# Mutating a nanobody against a Hymenobacter DUF4440 protein

The target was a DUF4440 domain-containing protein from Hymenobacter.

Target sequence: MQQQDMAKATACMSKNVRFLVNGEPVMSGRDSVTTYWLKRSFSNTSNLKPTPLQMNSDATMGYGTGYYTYDIKPMANLPKGATGRGSYMIASRKEGAIWQFAYIHLAEDPIKPNK

Starting nanobody, numbered sequentially: EVQLVESGGGVVQPGGSLRLSCAASGFTFDLYNMYWYRQAAGIERELIASIAYGGFTYYVDSVKGRFTISRDNSENTMYLQMNSLRAEDTGLYYCAKDKYTGLFRSFGGRQKNLVWGQGTLVTVSS

A model of the two together, with the target as the first chain:
């Protein structure tokens, strides 16, 4: 995963963000979520790309849904690399004048080798 | 069809060394985080070392500096080099893999999300 993609996602998070993925325990706090994401290996991962499906908001709360993909570079048994993907729902809250991610829920699919 | 086959266990004197291997088949080895767990008599299985698909390693304090985890993706094999063995290292050593792939999923902290080998016995005694 590119460092700049992680930096952009981190900059958008509330201090009290909650993060959920599949059946894993909820993770709370910008620092905890950022540390968790950075500790994941990204040497072979790049190009994290969202595809928005739906967005809606009122004056204080909003949400966005969509899909995301990422690439995995070639490895010994993956000569063409692989593709990761999932779907997201991100709820945002206006805190002061600034919109920040409050809840991030991911449903991650199995990584598929490229053909 | 997934298989994890541990080997290299045996009886060794304190201070000795052993190298464990985990031969894997039935899945794309390169995409999975891999783990070594051990189980002493009367104790729950405990994580001792892990290696991520990208090569990042982790060790519990009790084995740090004495054990080295490694993987060879072209041979679909994970290794555990165990040096300076102690009596308390005696136990059944299990190879494990994550049940699922994913960039954002938790690993190794939930035994129910792992797939296990049969184990190889290590006995450290004089």
């Amino acid at each position: 995963m590119q460092q700049q993609d992680m930096a952009k996602a981190t900059a958008c998070m509330s201090k009290n963000v909650r993060f959920l993925v599949n059946g894993e325990p909820v993770m709370s706090g910008r620092d905890s979520v950022t540390t968790y994401w950075l500790k994941r290996s990204f040497s072979n991962t790049s190009n994290l790309k969202p595809t928005p499906l739906q967005m809606n908001s009122d004056a204080t709360m909003g949400y966005g849904t969509g899909y995301y993909t990422y690439d995995i570079k070639p490895m010994a048994n993956l000569p063409k690399g692989a593709t990761g993907r999932g779907s997201y729902m991100i709820a945002s809250r206006k805190e002061g004048a600034i919109w920040q991610f409050a809840y991030i829920h991911l449903a991650e699919d199995p990584i598929k080798p490229n053909k | 069809e997934v298989q994890l086959v541990e080997s290299g266990g045996g009886v060794v004197q304190p201070g000795g060394s052993l190298r464990l291997s985990c031969a894997a088949s039935g899945f794309t080895f390169d995409l999975y985080n891999m783990y070594w767990y051990r189980q002493a008599a009367g104790i729950e299985r405990e994580l001792i070392a892990s290696i991520a698909y990208g090569g990042f390693t982790y060790y519990v304090d009790s084995v740090k500096g004495r054990f080295t985890i490694s993987r060879d993706n072209s041979e679909n094999t994970m290794y555990l080099q165990m040096n300076s063995l102690r009596a308390e290292d005696t136990g059944l050593y299990y190879c494990a893999k994550d049940k699922y792939t994913g960039l954002f999923r938790s690993f190794g902290g939930r035994q129910k999300n792992l797939v296990w080998g049969q184990g190889t016995l290590v006995t450290v005694s004089s």

All structures and outcomes below were computed predictions, and no binding was measured.

## Mutant 1: D30F, L31Y

The predicted affinity of D30F/L31Y came out far behind that of the starting design. In CDR1, Asp30 had hydrogen-bonded to target Ala76 and Asn77, while Leu31 lay against target Leu78 and Ile111. The mutant could not be placed reliably, perhaps because the rings crowded these loops.

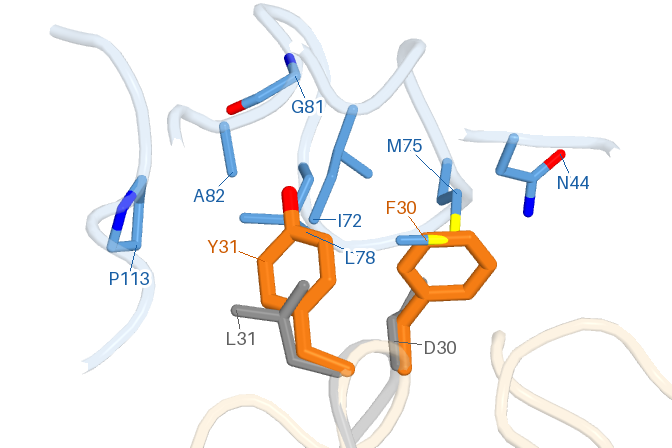
D30F and L31Y overlaid on the earlier pose near target Met75 and Leu78, with old side chains gray, new ones orange and target residues blue. Each close-up shows one of several predicted models, with close polar atoms joined by dashes; the text counts only contacts that most of the models share.

## Mutant 2: G54L, R105W

G54L/R105W was modelled as a severely compromised binder. Gly54 in CDR2 had skimmed target Ser41, Ser43 and Asn44, and Arg105 in CDR3 had formed a salt bridge with target Glu24. Both mutations added bulk, but without a dependable structure neither could be singled out.

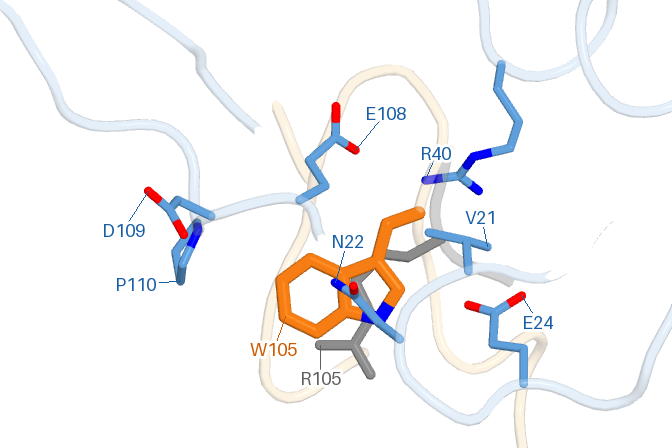
R105W near target Asn22, Glu24 and Arg40.

## Mutant 3: F104Y, R105I

After F104Y and R105I, the nanobody was expected to bind more loosely. Phe104 in CDR3 had nestled among target Phe19, Trp37, Tyr68 and Leu106. Tyr104 instead lay by target Asn22 and hydrogen-bonded to Glu24, suggesting that its hydroxyl suited the hydrophobic pocket poorly. Binder Ile105 lost the salt bridge and made only glancing contact.

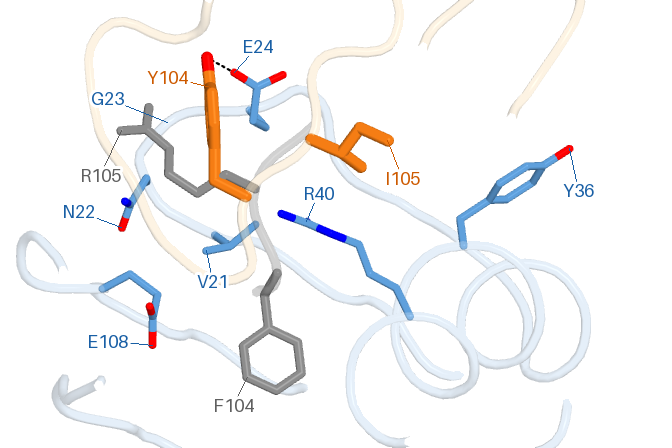
F104Y and R105I near target Asn22, Glu24 and Tyr36.

## Mutant 4: Y53L, R105N

In computed affinity, Y53L/R105N came out about even with the running best, and it was not kept. Leu53 in CDR2 lost the hydrogen bond to target Thr45. Asn105 gave up the salt bridge but stayed against target Asn22, its backbone bonding to target Glu108, while binder Phe107 gained contact with target Tyr36. The salt bridge therefore seemed dispensable here.

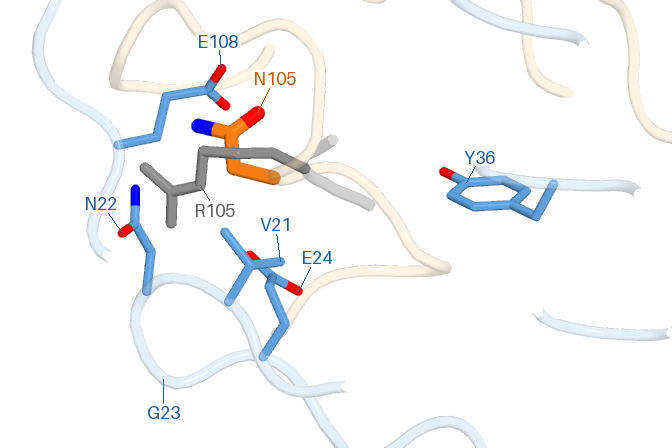
R105N near target Asn22, Glu24 and Glu108.

## Mutant 5: D30A, T101S

D30A/T101S behaved as an improved binder in the prediction and became the running best. Ala30 still touched target Met75 but shed aspartate's hydrogen bonds, while neighboring Leu31 reached target Ala82 and Pro113. Ser101 in CDR3 preserved threonine's hydrogen bond to the backbone of target Ile111. Smaller side chains may have let the loops settle better, though their separate effects were unresolved.

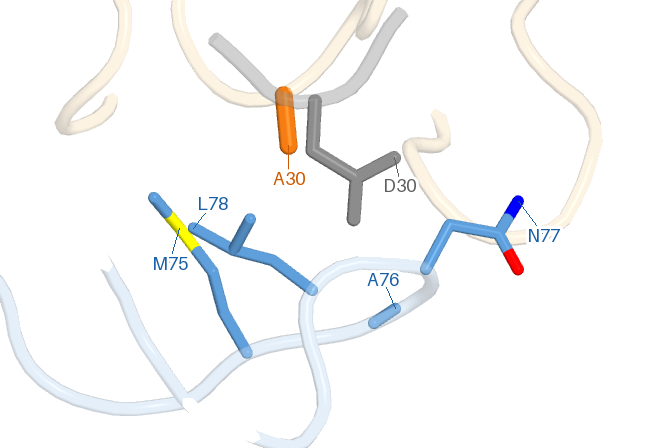
D30A beside target Met75, Ala76 and Asn77.

## Mutant 6: G108I, R110N

After G108I and R110N, tighter binding was predicted, and both CDR3 mutations were carried forward. Gly108 had only brushed target Tyr36, whereas isoleucine laid a hydrophobic side chain against it. Asn110 retained contact with target Pro25 and added a hydrogen bond to the backbone of target Gly23. Either could have contributed.

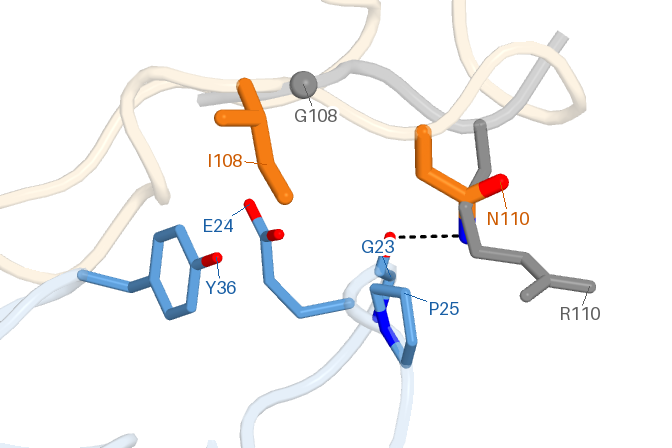
G108I and R110N near target Gly23, Pro25 and Tyr36.

## Mutant 7: F56W, F104N

The predicted affinity of F56W/F104N fell far behind the running best, and no trustworthy complex emerged. Phe56 in CDR2 had rested on target Arg40, and Phe104 against target Val21, Tyr68 and Leu106. Small, polar asparagine probably filled that pocket badly, although the larger Trp56 could also have interfered.

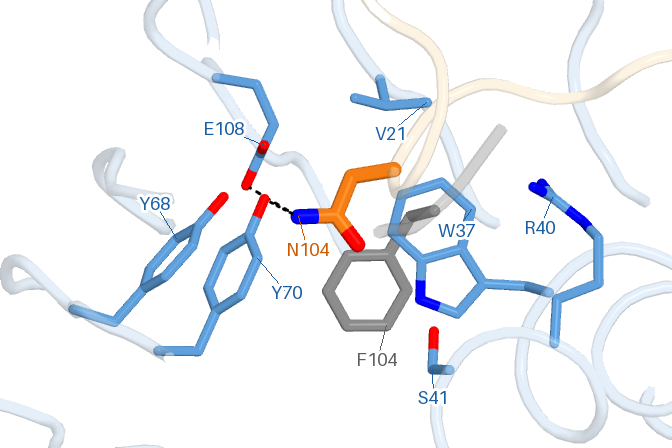
F104N near target Val21, Trp37 and Tyr68.

## Mutant 8: Y53M, G109N

Y53M/G109N was modelled as a stronger binder and became the running best. Met53 gave up tyrosine's hydrogen bond to target Thr45 but kept target Ile72 and added Ile111, plausibly because a flexible, nonpolar chain suited these isoleucines. Asn109 met target Pro25, where glycine had lacked a stable partner. Binder Phe56 and Tyr58 also gained contact with target Tyr36.

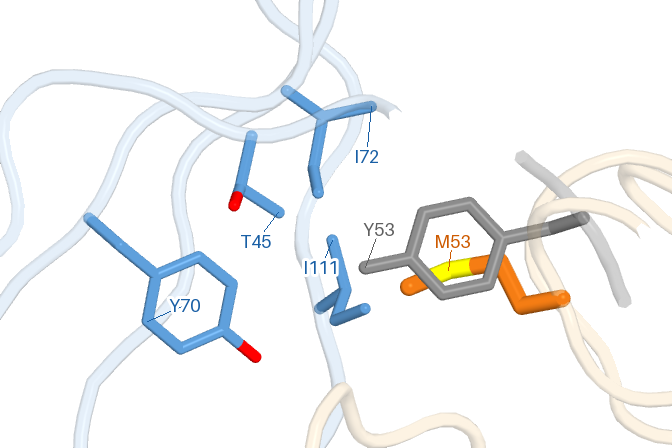
Y53M near target Thr45, Ile72 and Ile111.

## Mutant 9: R105Y, F107M

After R105Y and F107M, much looser binding was expected. Tyr105 stayed by target Asn22 without the salt bridge to Glu24. Phe107 had leaned on target Tyr36 and Arg40, but methionine found no lasting contact, and binder Tyr58 and Ile108 also left Tyr36. Since mutant 4 had tolerated losing the salt bridge, the disruption around Tyr36 or the bulk of Tyr105 seemed likelier causes.

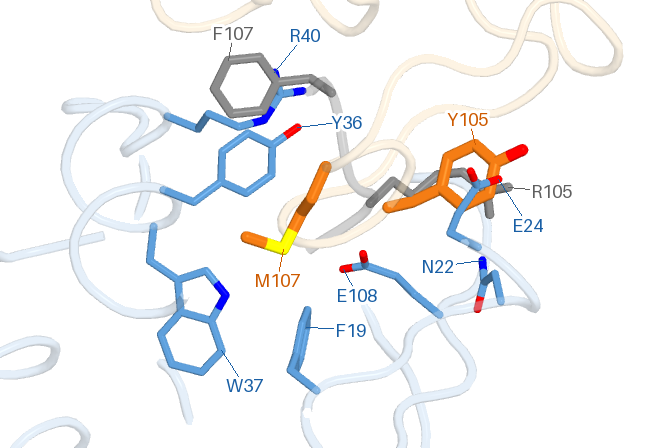
R105Y and F107M near target Glu24, Tyr36 and Arg40.

## Mutant 10: A30M, S101Y

The computed affinity of A30M/S101Y trailed the running best by a wide margin, and its placement was uncertain. Ala30 had touched target Met75, and Ser101 had bonded to the backbone of target Ile111. Tyrosine probably could not fit so near that backbone, though Met30 may have shared the blame.

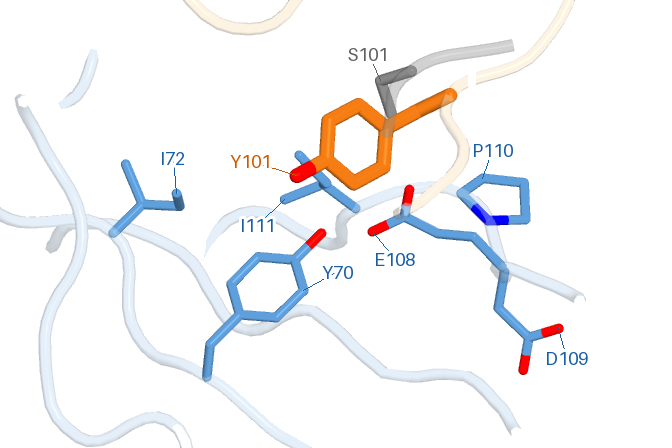
S101Y overlaid on the earlier pose near target Pro110 and Ile111.

## Mutant 11: N109G, Q111K

N109G/Q111K was predicted to be roughly equivalent to the running best and was not kept. Gly109 only grazed target Pro25, and binder Lys111 made no consistent contact where glutamine had skimmed target Glu24. This hinted that Met53 mattered more than Asn109 in mutant 8, although Q111K clouded the comparison.

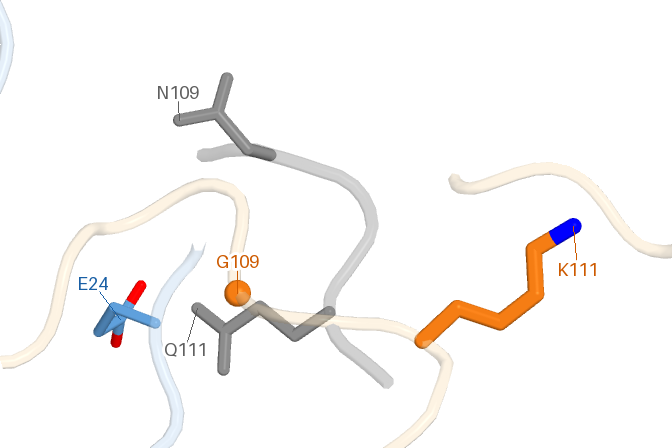
N109G and Q111K near target Glu24, with the old binder overlaid on the new pose.

## Mutant 12: Y100I, S106W

After Y100I and S106W in CDR3, the nanobody was expected to bind far more weakly. Ile100 kept tyrosine's contact with target Pro110. Ser106 had bonded through its backbone to target Glu24, whereas tryptophan spread across Glu24, Met27 and Tyr36. Binder Ile108 lost target Met27 and Tyr36, and Asn109 lost Pro25, so the large ring appeared to displace its own neighbors.

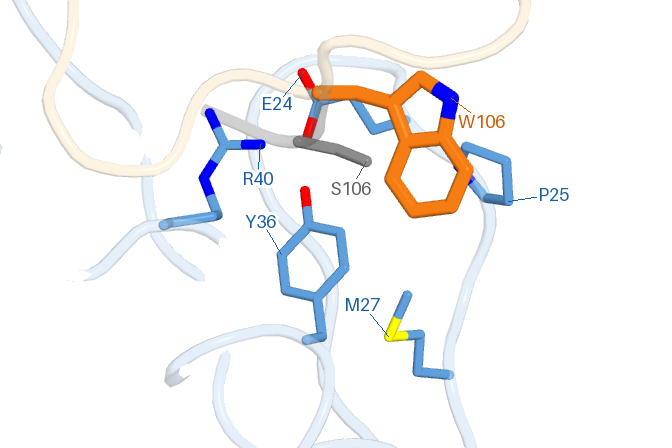
S106W near target Glu24, Met27 and Tyr36.

## Mutant 13: F104D, R105Y

In predicted affinity, F104D/R105Y came out far behind the running best, with no reliable bound arrangement. Phe104 had sat among target Trp37, Leu48, Tyr68 and Tyr70, and Arg105 had paired with target Glu24. Burying aspartate in that pocket, beside target Glu108, was probably costly, whatever Tyr105 contributed.

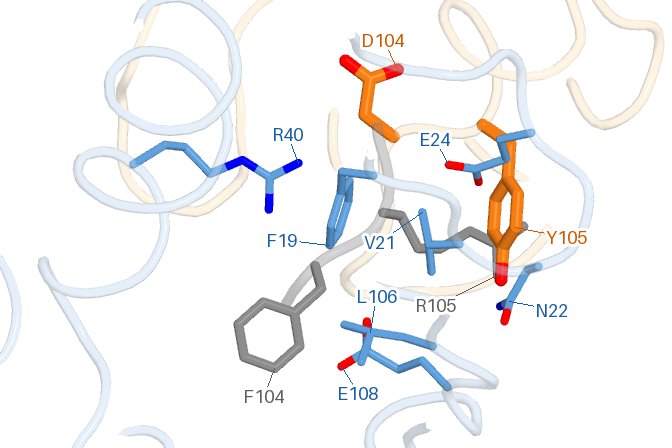
F104D and R105Y overlaid on the earlier pose near target Glu24, Leu106 and Glu108.

## Mutant 14: A30P, N33D

A30P/N33D was modelled as a compromised binder. In CDR1, Pro30 kept target Met75 and added Asn77, while Asp33 turned a faint contact with target Arg40 into a salt bridge. However, binder Arg105 lost its backbone bond to Arg40, and Phe56 and Tyr58 left target Tyr36. These losses may have outweighed the new charge pair.

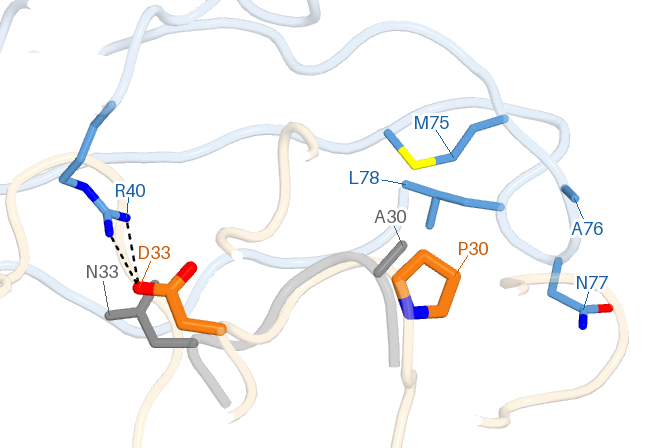
A30P and N33D near target Arg40, Met75 and Asn77.

## Mutant 15: Y58V, S101T

After Y58V and S101T, looser binding was predicted. Val58 still touched target Tyr36 and Thr101 still bonded to target Ile111, so the direct contacts explained little. Elsewhere, binder Phe56, Ile108 and Asn109 lost target Tyr36, Met27 and Pro25, respectively, suggesting a broader shift.

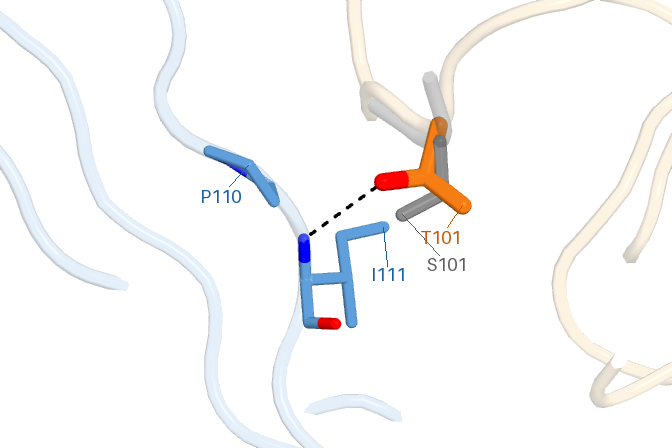
S101T beside target Pro110 and Ile111.

## Mutant 16: S101L, S106E

The computed affinity of S101L/S106E lagged far behind the running best, and no convincing complex formed. Leucine added bulk and removed the hydroxyl where Ser101 had bonded to target Ile111. Glu106 risked repelling target Glu24, the former partner of serine's backbone. Either could have been responsible.

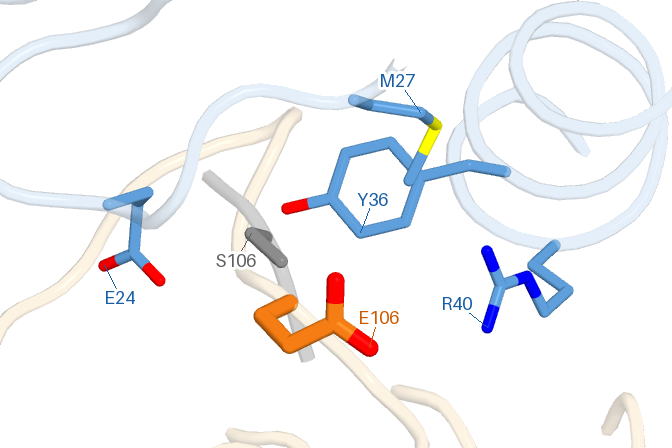
S106E near target Glu24, Tyr36 and Arg40.

## Mutant 17: L103D, F104E

L103D/F104E behaved as a badly compromised binder in the prediction and could not be positioned with confidence. Leu103 had lain against target Ser41, Thr45 and Tyr70, beside Phe104 in its pocket, and both backbones had bonded to target Glu108. Acidic replacements probably suffered both from shedding water and from approaching that glutamate.

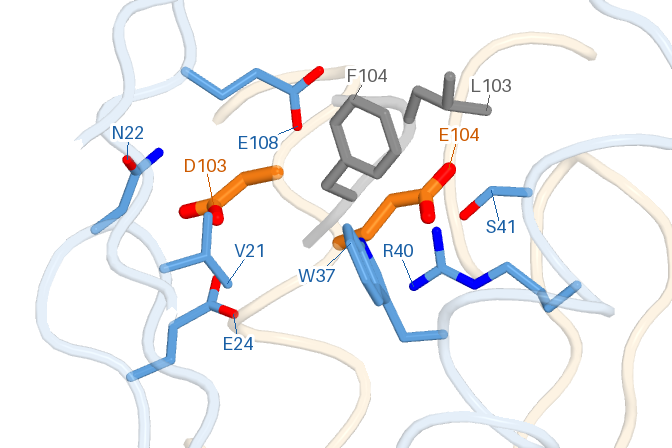
L103D and F104E overlaid on the earlier pose near target Trp37, Ser41 and Glu108.

## The overall best

Mutant 8 ranked highest, with predicted binding far better than the start. It carried D30A, Y53M, T101S, G108I, G109N and R110N.

Final sequence: EVQLVESGGGVVQPGGSLRLSCAASGFTFALYNMYWYRQAAGIERELIASIAMGGFTYYVDSVKGRFTISRDNSENTMYLQMNSLRAEDTGLYYCAKDKYSGLFRSFINNQKNLVWGQGTLVTVSS

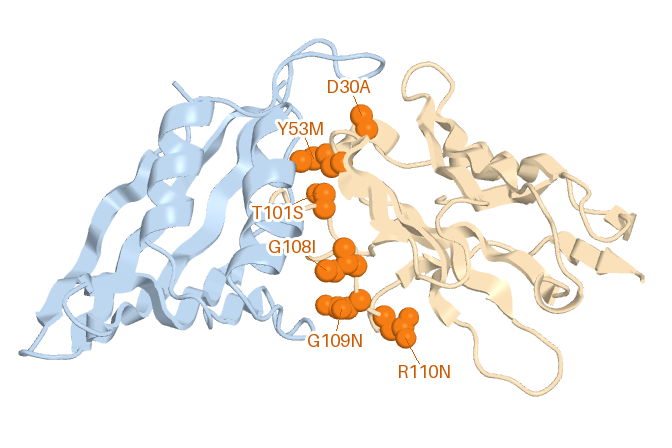
The final complex, with the target pale blue, the binder pale orange and side chains differing from the start as orange spheres.

## What the predictions favored

Because mutations came in pairs, preferences at single positions remained inferences. CDR3 carried most of the interface, and the predictions favored hydrophobic Leu103 and Phe104 at the target pocket around Trp37, Tyr68 and Tyr70. They also favored covering target Tyr36 with the binder's aromatic Phe56, Tyr58 and Phe107 and aliphatic Ile108, and meeting target Ile72 and Ile111 with nonpolar Leu31 and Met53. Small side chains suited binder positions 30, 101 and 106. Position 105 accepted arginine or asparagine, polar Asn110 suited the target loop at Gly23, and position 109 seemed permissive.

The predictions disfavored designs with polar or charged groups at binder positions 103 and 104, aromatic rings at 105, or bulk at 30, 101 and 106. New contacts, even a salt bridge, did not guarantee improvement when existing packing around target Tyr36 was lost.